Nanobody substitutions at a predicted interface with a Ureaplasma NifU family protein

The target is a NifU family protein from Ureaplasma.

Target sequence: MPNKYTPDMHEQDLKKIQSVLNDLRIYVQADGGDFIFDRYENQIVYIQLSGACVGCFLTNVTYEENLKKILMQEVPNIKDVVLTQPNNANPLNPLPFKI

Starting nanobody, numbered sequentially along the chain: QVQLVESGGGLVQTGGSLRLSCAASGRTSKIYAMGWFRQAPGKEREFVSSIRLIGSRTFYANSVKGRFTISRDNAKNTVYLQMNSLKAEDTAVYYCAASSEYTGEYTEDSDFDYWGQGTQVTVSS

In silico complex, binder last:
């Protein structure tokens, strides 16, 4: 039988997602980039890319795929990882915001 | 290049505890896992424990589960092996290892490409 995704599982996965992203940030920053965790909804992780070097040559290459691959390997319940960028006003690609 | 330096080995009685440390230096931003292997005289080197530095997932050989705990520091430059309830068969040289590849499991010698010089652990009755 398929397993239901409970609120307790969501909270546990959210904590794990944040921990994994903190670990990943060290590697991303060593390459001159960064990212900001946006949210985790409906088993989809939303991350805002930042940093000029990362945005310049890693956005559509192996870096983006490696970030998704690693995150989904470490948290198997994730269905997808959505990477957003500033200045994109597309309903299918949510815009990040700053406070 | 990555260098690994083990410490914390020594002589301990059966039932005792010992904590091994492994400090990594050099290009540590390319290290995705660290672990421990051991080799007793006349035996092949065997896997003890490993940890993925992204996500902190741990792996243990069956012979040490429940007695040994691998952990890491927040800066991810040092891993520790807490060894409790030590037995005579735990007597070995313990080697720290590190991997520059991100893979699924880190339980085989071939998963690791950097090795320390080893630290002796002797468990006496």
């Amino acid at each position: 039988m398929p397993n239901k995704y409970t609120p307790d599982m969501h909270e546990q996965d959210l904590k794990k997602i944040q921990s994994v992203l903190n670990d990943l940030r060290i590697y991303v920053q060593a390459d001159g980039g960064d990212f900001i965790f946006d949210r985790y909804e409906n088993q989809i992780v939303y991350i805002q890319l930042s940093g000029a070097c990362v945005g310049c040559f890693l956005t559509n290459v192996t870096y983006e795929e490696n970030l998704k691959k690693i995150l989904m390997q470490e948290v198997p319940n994730i269905k997808d990882v959505v990477l957003t960028q500033p200045n994109n006003a597309n309903p299918l690609n949510p815009l990040p915001f700053k406070i | 290049q990555v260098q690994l330096v083990e410490s914390g080995g020594g002589l301990v009685q059966t039932g005792g505890s010992l904590r091994l440390s492994c400090a990594a230096s050099g290009r540590t931003s390319k290290i995705y896992a660290m672990g421990w292997f051991r080799q007793a005289p006349g035996k092949e080197r065997e896997f003890v424990s490993s940890i993925r530095l992204i996500g902190s997932r741990t792996f243990y050989a069956n012979s040490v589960k429940g007695r040994f705990t691998i952990s890491r520091d927040n800066a991810k430059n040092t891993v520790y092996l807490q060894m409790n309830s030590l037995k005579a068969e735990d007597t070995a040289v313990y080697y720290c290892a590190a991997s520059s590849e991100y893979t699924g499991e880190y339980t085989e010698d071939s998963d690791f490409d950097y090795w320390g010089q080893g630290t002796q652990v002797t468990v006496s009755s």

All structures and binding effects described here come from computation, not measurement.

The first mutant carries R52S in the nanobody's CDR2, where Arg52 forms a salt bridge with target Glu74. The substitution is expected to enhance affinity. Ser52 makes no consistent contact, but nanobody Arg57 now pairs with Glu74, suggesting that the shorter side chain makes room for a better-placed arginine. R52S is carried forward.

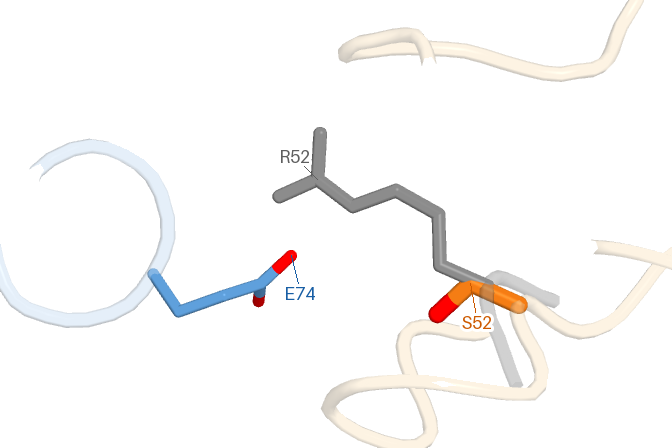
R52S near target Glu74, with the old side chain in gray, the new one in orange and target residues in blue. Dashes in these pictures mark polar contacts in a single prediction; the text goes by what most predictions agree on, which may be fewer bonds.

The next mutant is S29K+I31Y+G55T+R57G. In CDR1, Ser29 grazes target Tyr27 and Ala30, and the Ile31 backbone hydrogen-bonds to Tyr27. In CDR2, the Gly55 backbone hydrogen-bonds to target Lys16 and Asp23, and Arg57 pairs with Glu74. This is a far poorer predicted binder than the best design so far, with no reliable placement on the target. Losing the salt bridge may contribute, although the substitutions cannot be separated.

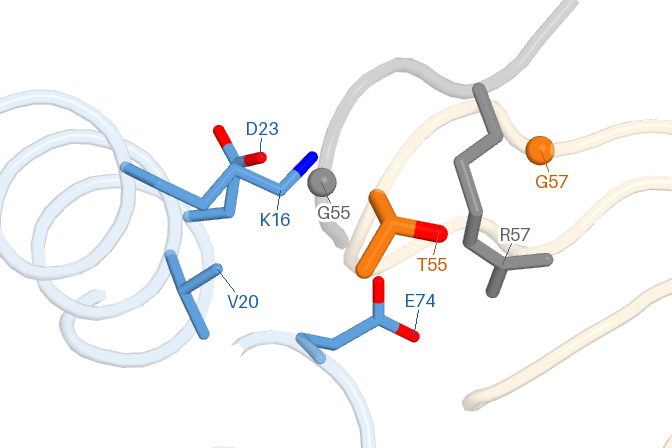
G55T and R57G with target Lys16, Val20, Asp23 and Glu74.

G55L+G104I enlarges two nanobody glycines: Gly55, whose backbone bonds to target Lys16 and Asp23, and Gly104 in CDR3, which has no stable contact. The pair is predicted to diminish binding sharply. The complex is too uncertain for contacts to explain why, or to show whether either side chain would fit in other surroundings.

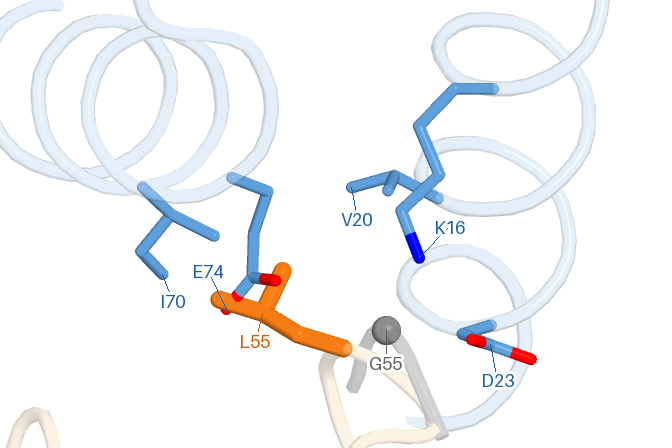
G55L overlaid on the earlier pose, with target Lys16, Val20, Asp23 and Glu74.

In S29G+Y32F+S99A+S100E, the replaced Ser29 lightly touches target Tyr27 and Ala30, Tyr32 packs against Tyr27, and the two CDR3 serines make no lasting contact. The combination is computed to be strongly unfavorable. Phe32 still rests on target Tyr27, Gly29 still brushes it, and nanobody Ala99 and Glu100 remain unengaged. These nearly unchanged contacts do not account for the loss.

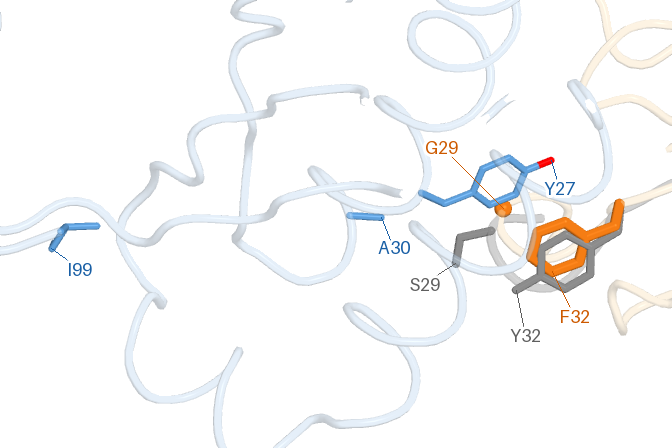
Y32F and S29G with target Tyr27 and Ala30.

Y32F+L53N+G55L+D109E alters all three binding loops. Tyr32 lies against target Tyr27, Leu53 skims Asp23 and Tyr27, Gly55 offers its backbone to Lys16 and Asp23, and Asp109 has no steady partner. The mutant is a better predicted binder and becomes the best design so far. Phe32 preserves the ring contact, Asn53 hydrogen-bonds to target Tyr27, and Glu109 remains free. Leu55 keeps the backbone bond to target Asp23 while packing against Lys16, Ser19, Val20 and Glu74.

Nanobody Ile54 also trades its contact with target Tyr27 for Val20 and Glu74. The salt bridge from framework Arg72 to target Asp23 is lost, and Arg57 approaches the like charge of target Lys16. Added nonpolar burial and the new hydrogen bond probably outweigh these costs, though no substitution can be credited alone. G55L and Y32F each appeared in a poorer mutant, so their company evidently matters.

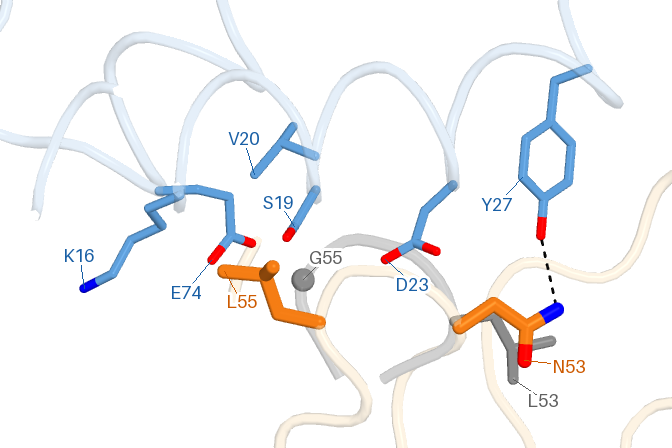
G55L and L53N with target Lys16, Ser19, Val20, Asp23, Tyr27 and Glu74.

S29Y+I54N+Y102I+G104Q is made on this new background. Ile54 packs against target Val20, Asp23, Leu24 and Glu74, while Tyr102 in CDR3 lies on Ile70 and Gln73 and hydrogen-bonds to Glu74. Ser29 and Gly104 make only glancing contacts, with target Tyr27 and Ala30 and with Gln73, respectively. The substitutions are expected to reduce affinity greatly, and no dependable binding mode emerges. Polar asparagine is probably a poor match for the valine and leucine, and isoleucine cannot supply the tyrosine's hydrogen bond.

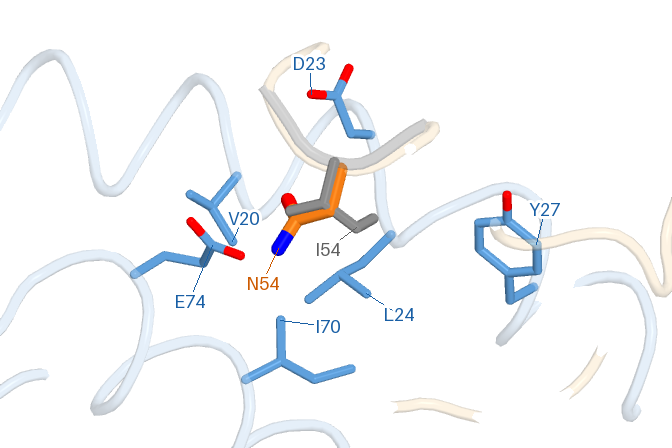
I54N overlaid on the earlier pose, with target Val20, Asp23, Leu24 and Glu74.

F32V+Y102R replaces two aromatic residues, Phe32 against target Tyr27 and Tyr102 against Ile70, Gln73 and Glu74. Predicted binding is greatly diminished, and the nanobody's position becomes uncertain. Arginine could in principle pair with Glu74, but it may cover Ile70 less well than a ring does. Valine may also be too short to reach target Tyr27.

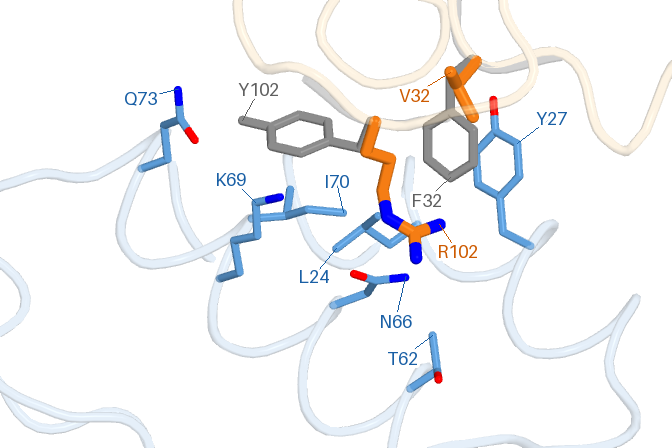
Y102R and F32V overlaid on the earlier pose, with target Tyr27, Ile70 and Gln73.

I54F+Y102R combines that arginine with a substitution at Ile54, which sits on target Val20 and Leu24; the original Tyr102 covers Ile70 and bonds to Glu74. A far poorer predicted binder results, without a credible docked structure. Phenylalanine keeps position 54 hydrophobic but may be too bulky there. Because Y102R is shared with the previous mutant, it could also explain both results.

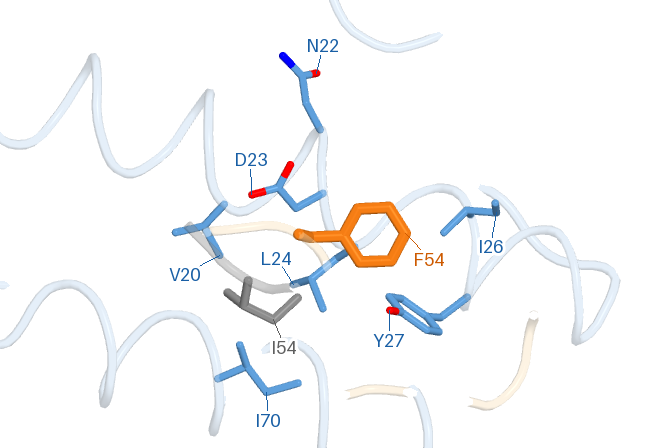
I54F overlaid on the earlier pose, with target Val20, Asp23, Leu24 and Tyr27.

The next mutant is F32L+S52R+N53R+E109D. Phe32 packs against target Tyr27 and Asn53 hydrogen-bonds to it, whereas Ser52 and Glu109 have no regular partners. Predicted affinity is essentially unchanged, and the best design so far is retained. Leu32 still packs against target Tyr27, Arg52 regains its salt bridge with Glu74, Arg53 lies against Asp23, and Asp109 stays unengaged.

Elsewhere, nanobody Lys30 settles against target Tyr27 and Ala30, and a backbone hydrogen bond to Tyr27 forms from Ser100 as the one from Ile31 disappears. Ile54 loses contact with target Asp23, and Arg57 no longer sits close to Lys16. Gains and losses appear to cancel, and in this setting position 32 does not need an aromatic ring.

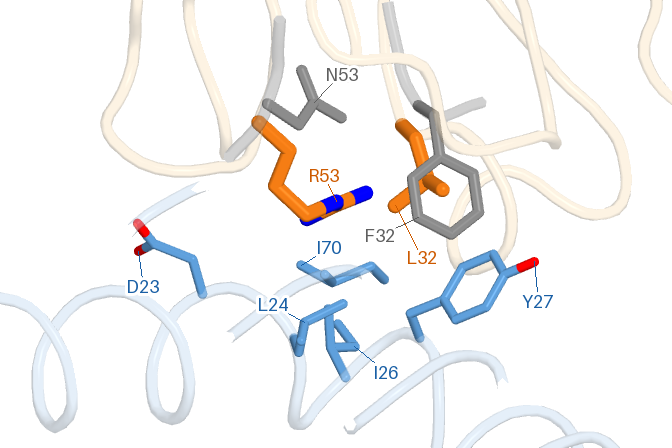
F32L and N53R with target Asp23, Leu24, Ile26 and Tyr27.

S29D+I31K+I54L+L55N changes the light contact of Ser29 and the backbone-bonded Ile31, both at target Tyr27. It also replaces Ile54 and Leu55, which together cover the target surface from Lys16 to Leu24 and reach Glu74. The set is computed to be highly unfavorable, leaving the complex poorly defined. Asparagine would plausibly give up the nonpolar packing of Leu55, although the other substitutions may share responsibility.

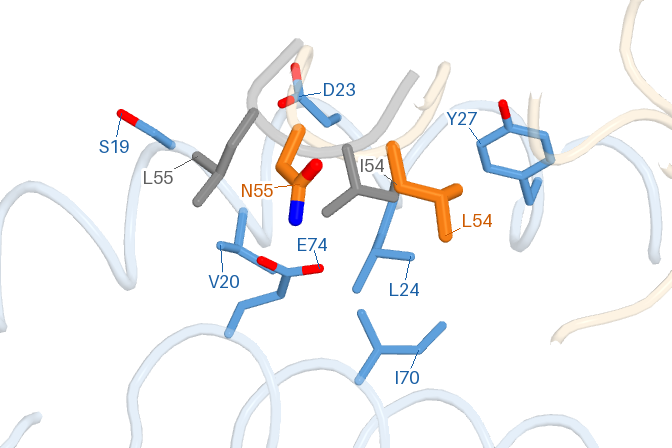
I54L and L55N overlaid on the earlier pose, with target Ser19, Val20, Asp23 and Leu24.

I54L+Y102Q exchanges Ile54, on target Val20 and Leu24, for its isomer, and Tyr102, on Ile70, Gln73 and Glu74, for an amide. This is expected to reduce affinity substantially. No trustworthy arrangement is found. Glutamine can donate a hydrogen bond but lacks the ring's broad packing face, and the different branching of leucine may fit less well at position 54.

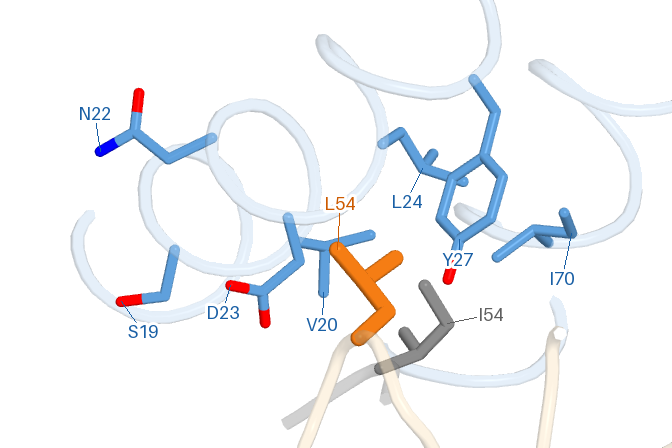
I54L overlaid on the earlier pose, with target Val20, Asp23, Leu24 and Ile70.

In K30R+F32L+I54F+L55Y, the outgoing Lys30 brushes target Tyr27, Phe32 packs against it, and Ile54 and Leu55 flank target Val20. The mutant is predicted to bind far more weakly and cannot be placed with confidence. Since Leu32 was tolerated earlier and K30R conserves charge, crowding by two adjacent aromatic side chains in CDR2 is the more likely cause.

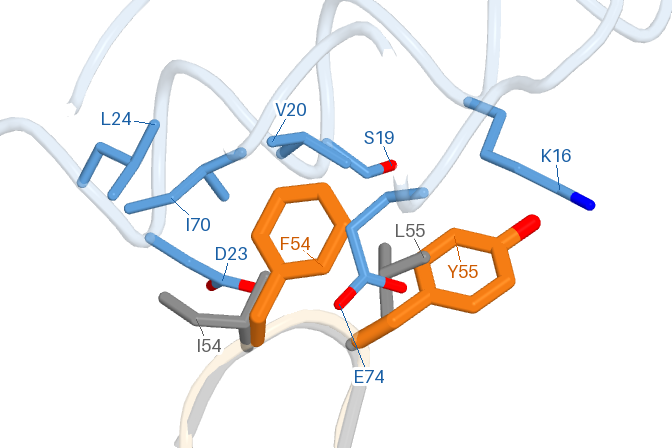
I54F and L55Y overlaid on the earlier pose, with target Lys16, Val20, Asp23 and Leu24.

S29I+L55I+Y102G+G104K alters the marginal contacts Ser29 and Gly104, along with Leu55 on target Lys16, Ser19, Val20 and Glu74, and Tyr102 on Ile70, Gln73 and Glu74. The computed effect is strongly unfavorable, with no settled binding geometry. Glycine removes both the ring and the hydroxyl at position 102, which may be enough to explain the result. The mutant therefore says little about isoleucine at position 55.

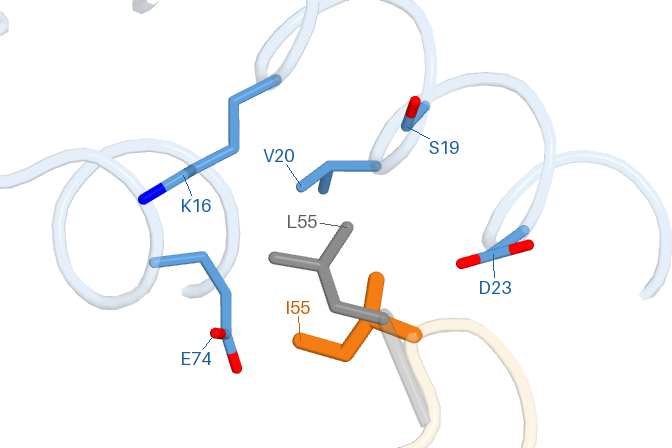
L55I overlaid on the earlier pose, with target Lys16, Ser19, Val20, Asp23 and Glu74.

S99A+G104I is confined to CDR3, where Ser99 has no consistent contact and Gly104 just reaches target Gln73. The pair is predicted to boost binding, and both substitutions are carried forward. Ala99 remains unengaged, while Ile104 packs against target Glu74. Nanobody Arg57 gives up its packing there but keeps the salt bridge.

Isoleucine probably adds useful contact along the glutamate's nonpolar stem, although an indirect effect of Ala99 on the loop cannot be excluded. Both substitutions occurred earlier in much poorer mutants, again suggesting a dependence on the surrounding residues.

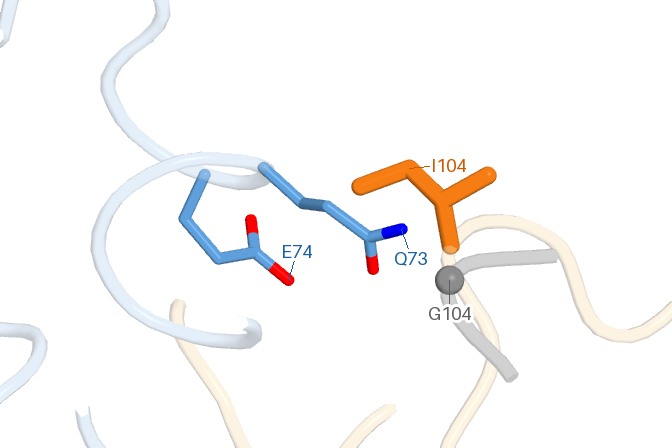
G104I with target Gln73 and Glu74.

F32W+Y102M, made on the updated design, enlarges Phe32 beside target Tyr27 and replaces Tyr102, which packs against Ile70, Gln73 and Glu74 and hydrogen-bonds to the glutamate. It is a much poorer predicted binder, and its orientation is unresolved. Methionine offers nonpolar bulk but no hydroxyl for Glu74, and tryptophan may be too large for its site.

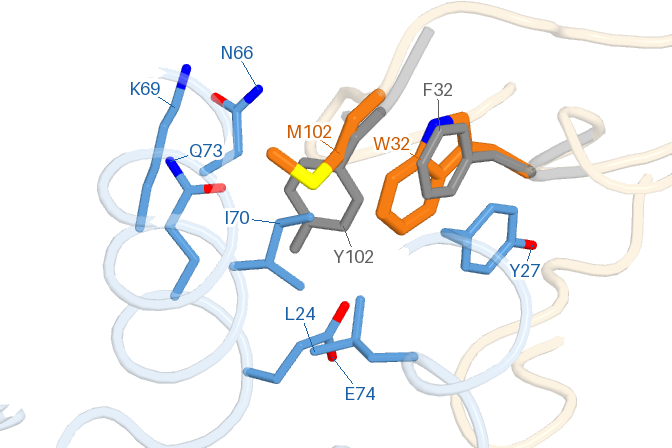
Y102M and F32W overlaid on the earlier pose, with target Tyr27, Ile70, Gln73 and Glu74.

I31Q+Y102I replaces Ile31, whose backbone bonds to target Tyr27, and Tyr102, with its ring on Ile70 and hydroxyl at Glu74. Affinity is expected to fall steeply, and the modelled complex is unreliable. Glutamine could retain a backbone bond, so losing the tyrosine is the simpler explanation, though a structural role for Ile31 remains possible.

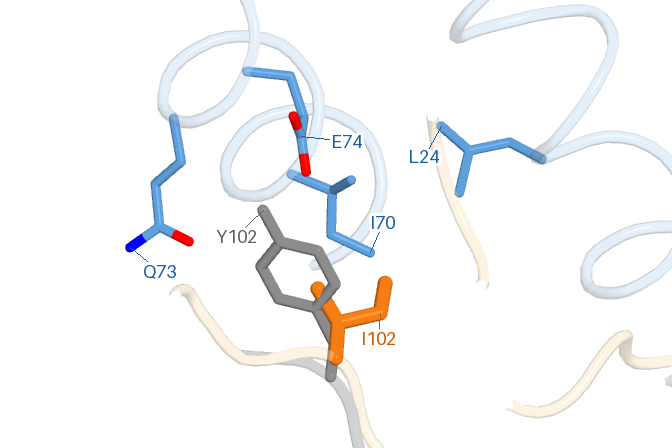
Y102I overlaid on the earlier pose, with target Leu24, Ile70, Gln73 and Glu74.

The best design overall carries Y32F+R52S+L53N+G55L+S99A+G104I+D109E. It is a far better predicted binder than the starting nanobody, although confidence in its interface is only moderate.

Final sequence: QVQLVESGGGLVQTGGSLRLSCAASGRTSKIFAMGWFRQAPGKEREFVSSISNILSRTFYANSVKGRFTISRDNAKNTVYLQMNSLKAEDTAVYYCAAASEYTIEYTEESDFDYWGQGTQVTVSS

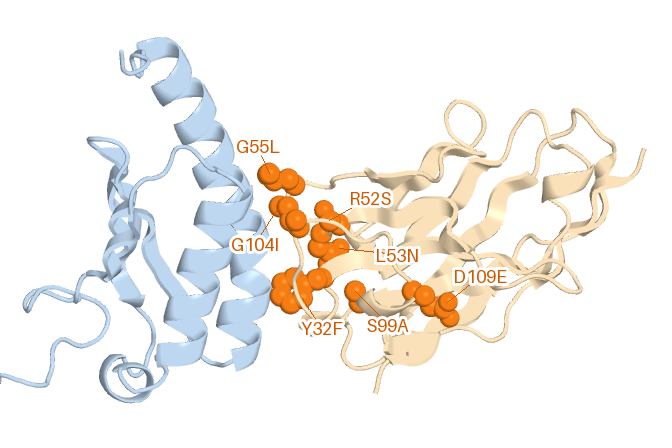
The final complex, with the target in pale blue, the nanobody in pale orange and side chains that differ from the start as orange spheres.

The predictions favor a binder that covers the helical target surface around Val20, Leu24 and Ile70 and engages Tyr27 and Glu74. In CDR2, they favor aliphatic side chains: Ile54 against target Val20 and Leu24, and Leu55 against Lys16, Ser19 and Val20, with its backbone bonded to Asp23. Target Tyr27 is served by phenylalanine or, in one combination, leucine at nanobody position 32, with hydrogen bonds from Asn53 and the Ile31 backbone. Target Glu74 takes a salt bridge from Arg57, a hydrogen bond from Tyr102 and packing from Ile104, while the Tyr102 ring also covers Ile70 and Gln73.

The predictions argue against replacing Ile54 or Tyr102, even conservatively, and against polar or aromatic residues at position 55. Every mutant that altered Ser29 or Ile31 is also a much poorer predicted binder. All of these substitutions were tested in combination, so the cautions are strongest where the pattern recurs and the contacts support it, at Ile54 and Tyr102.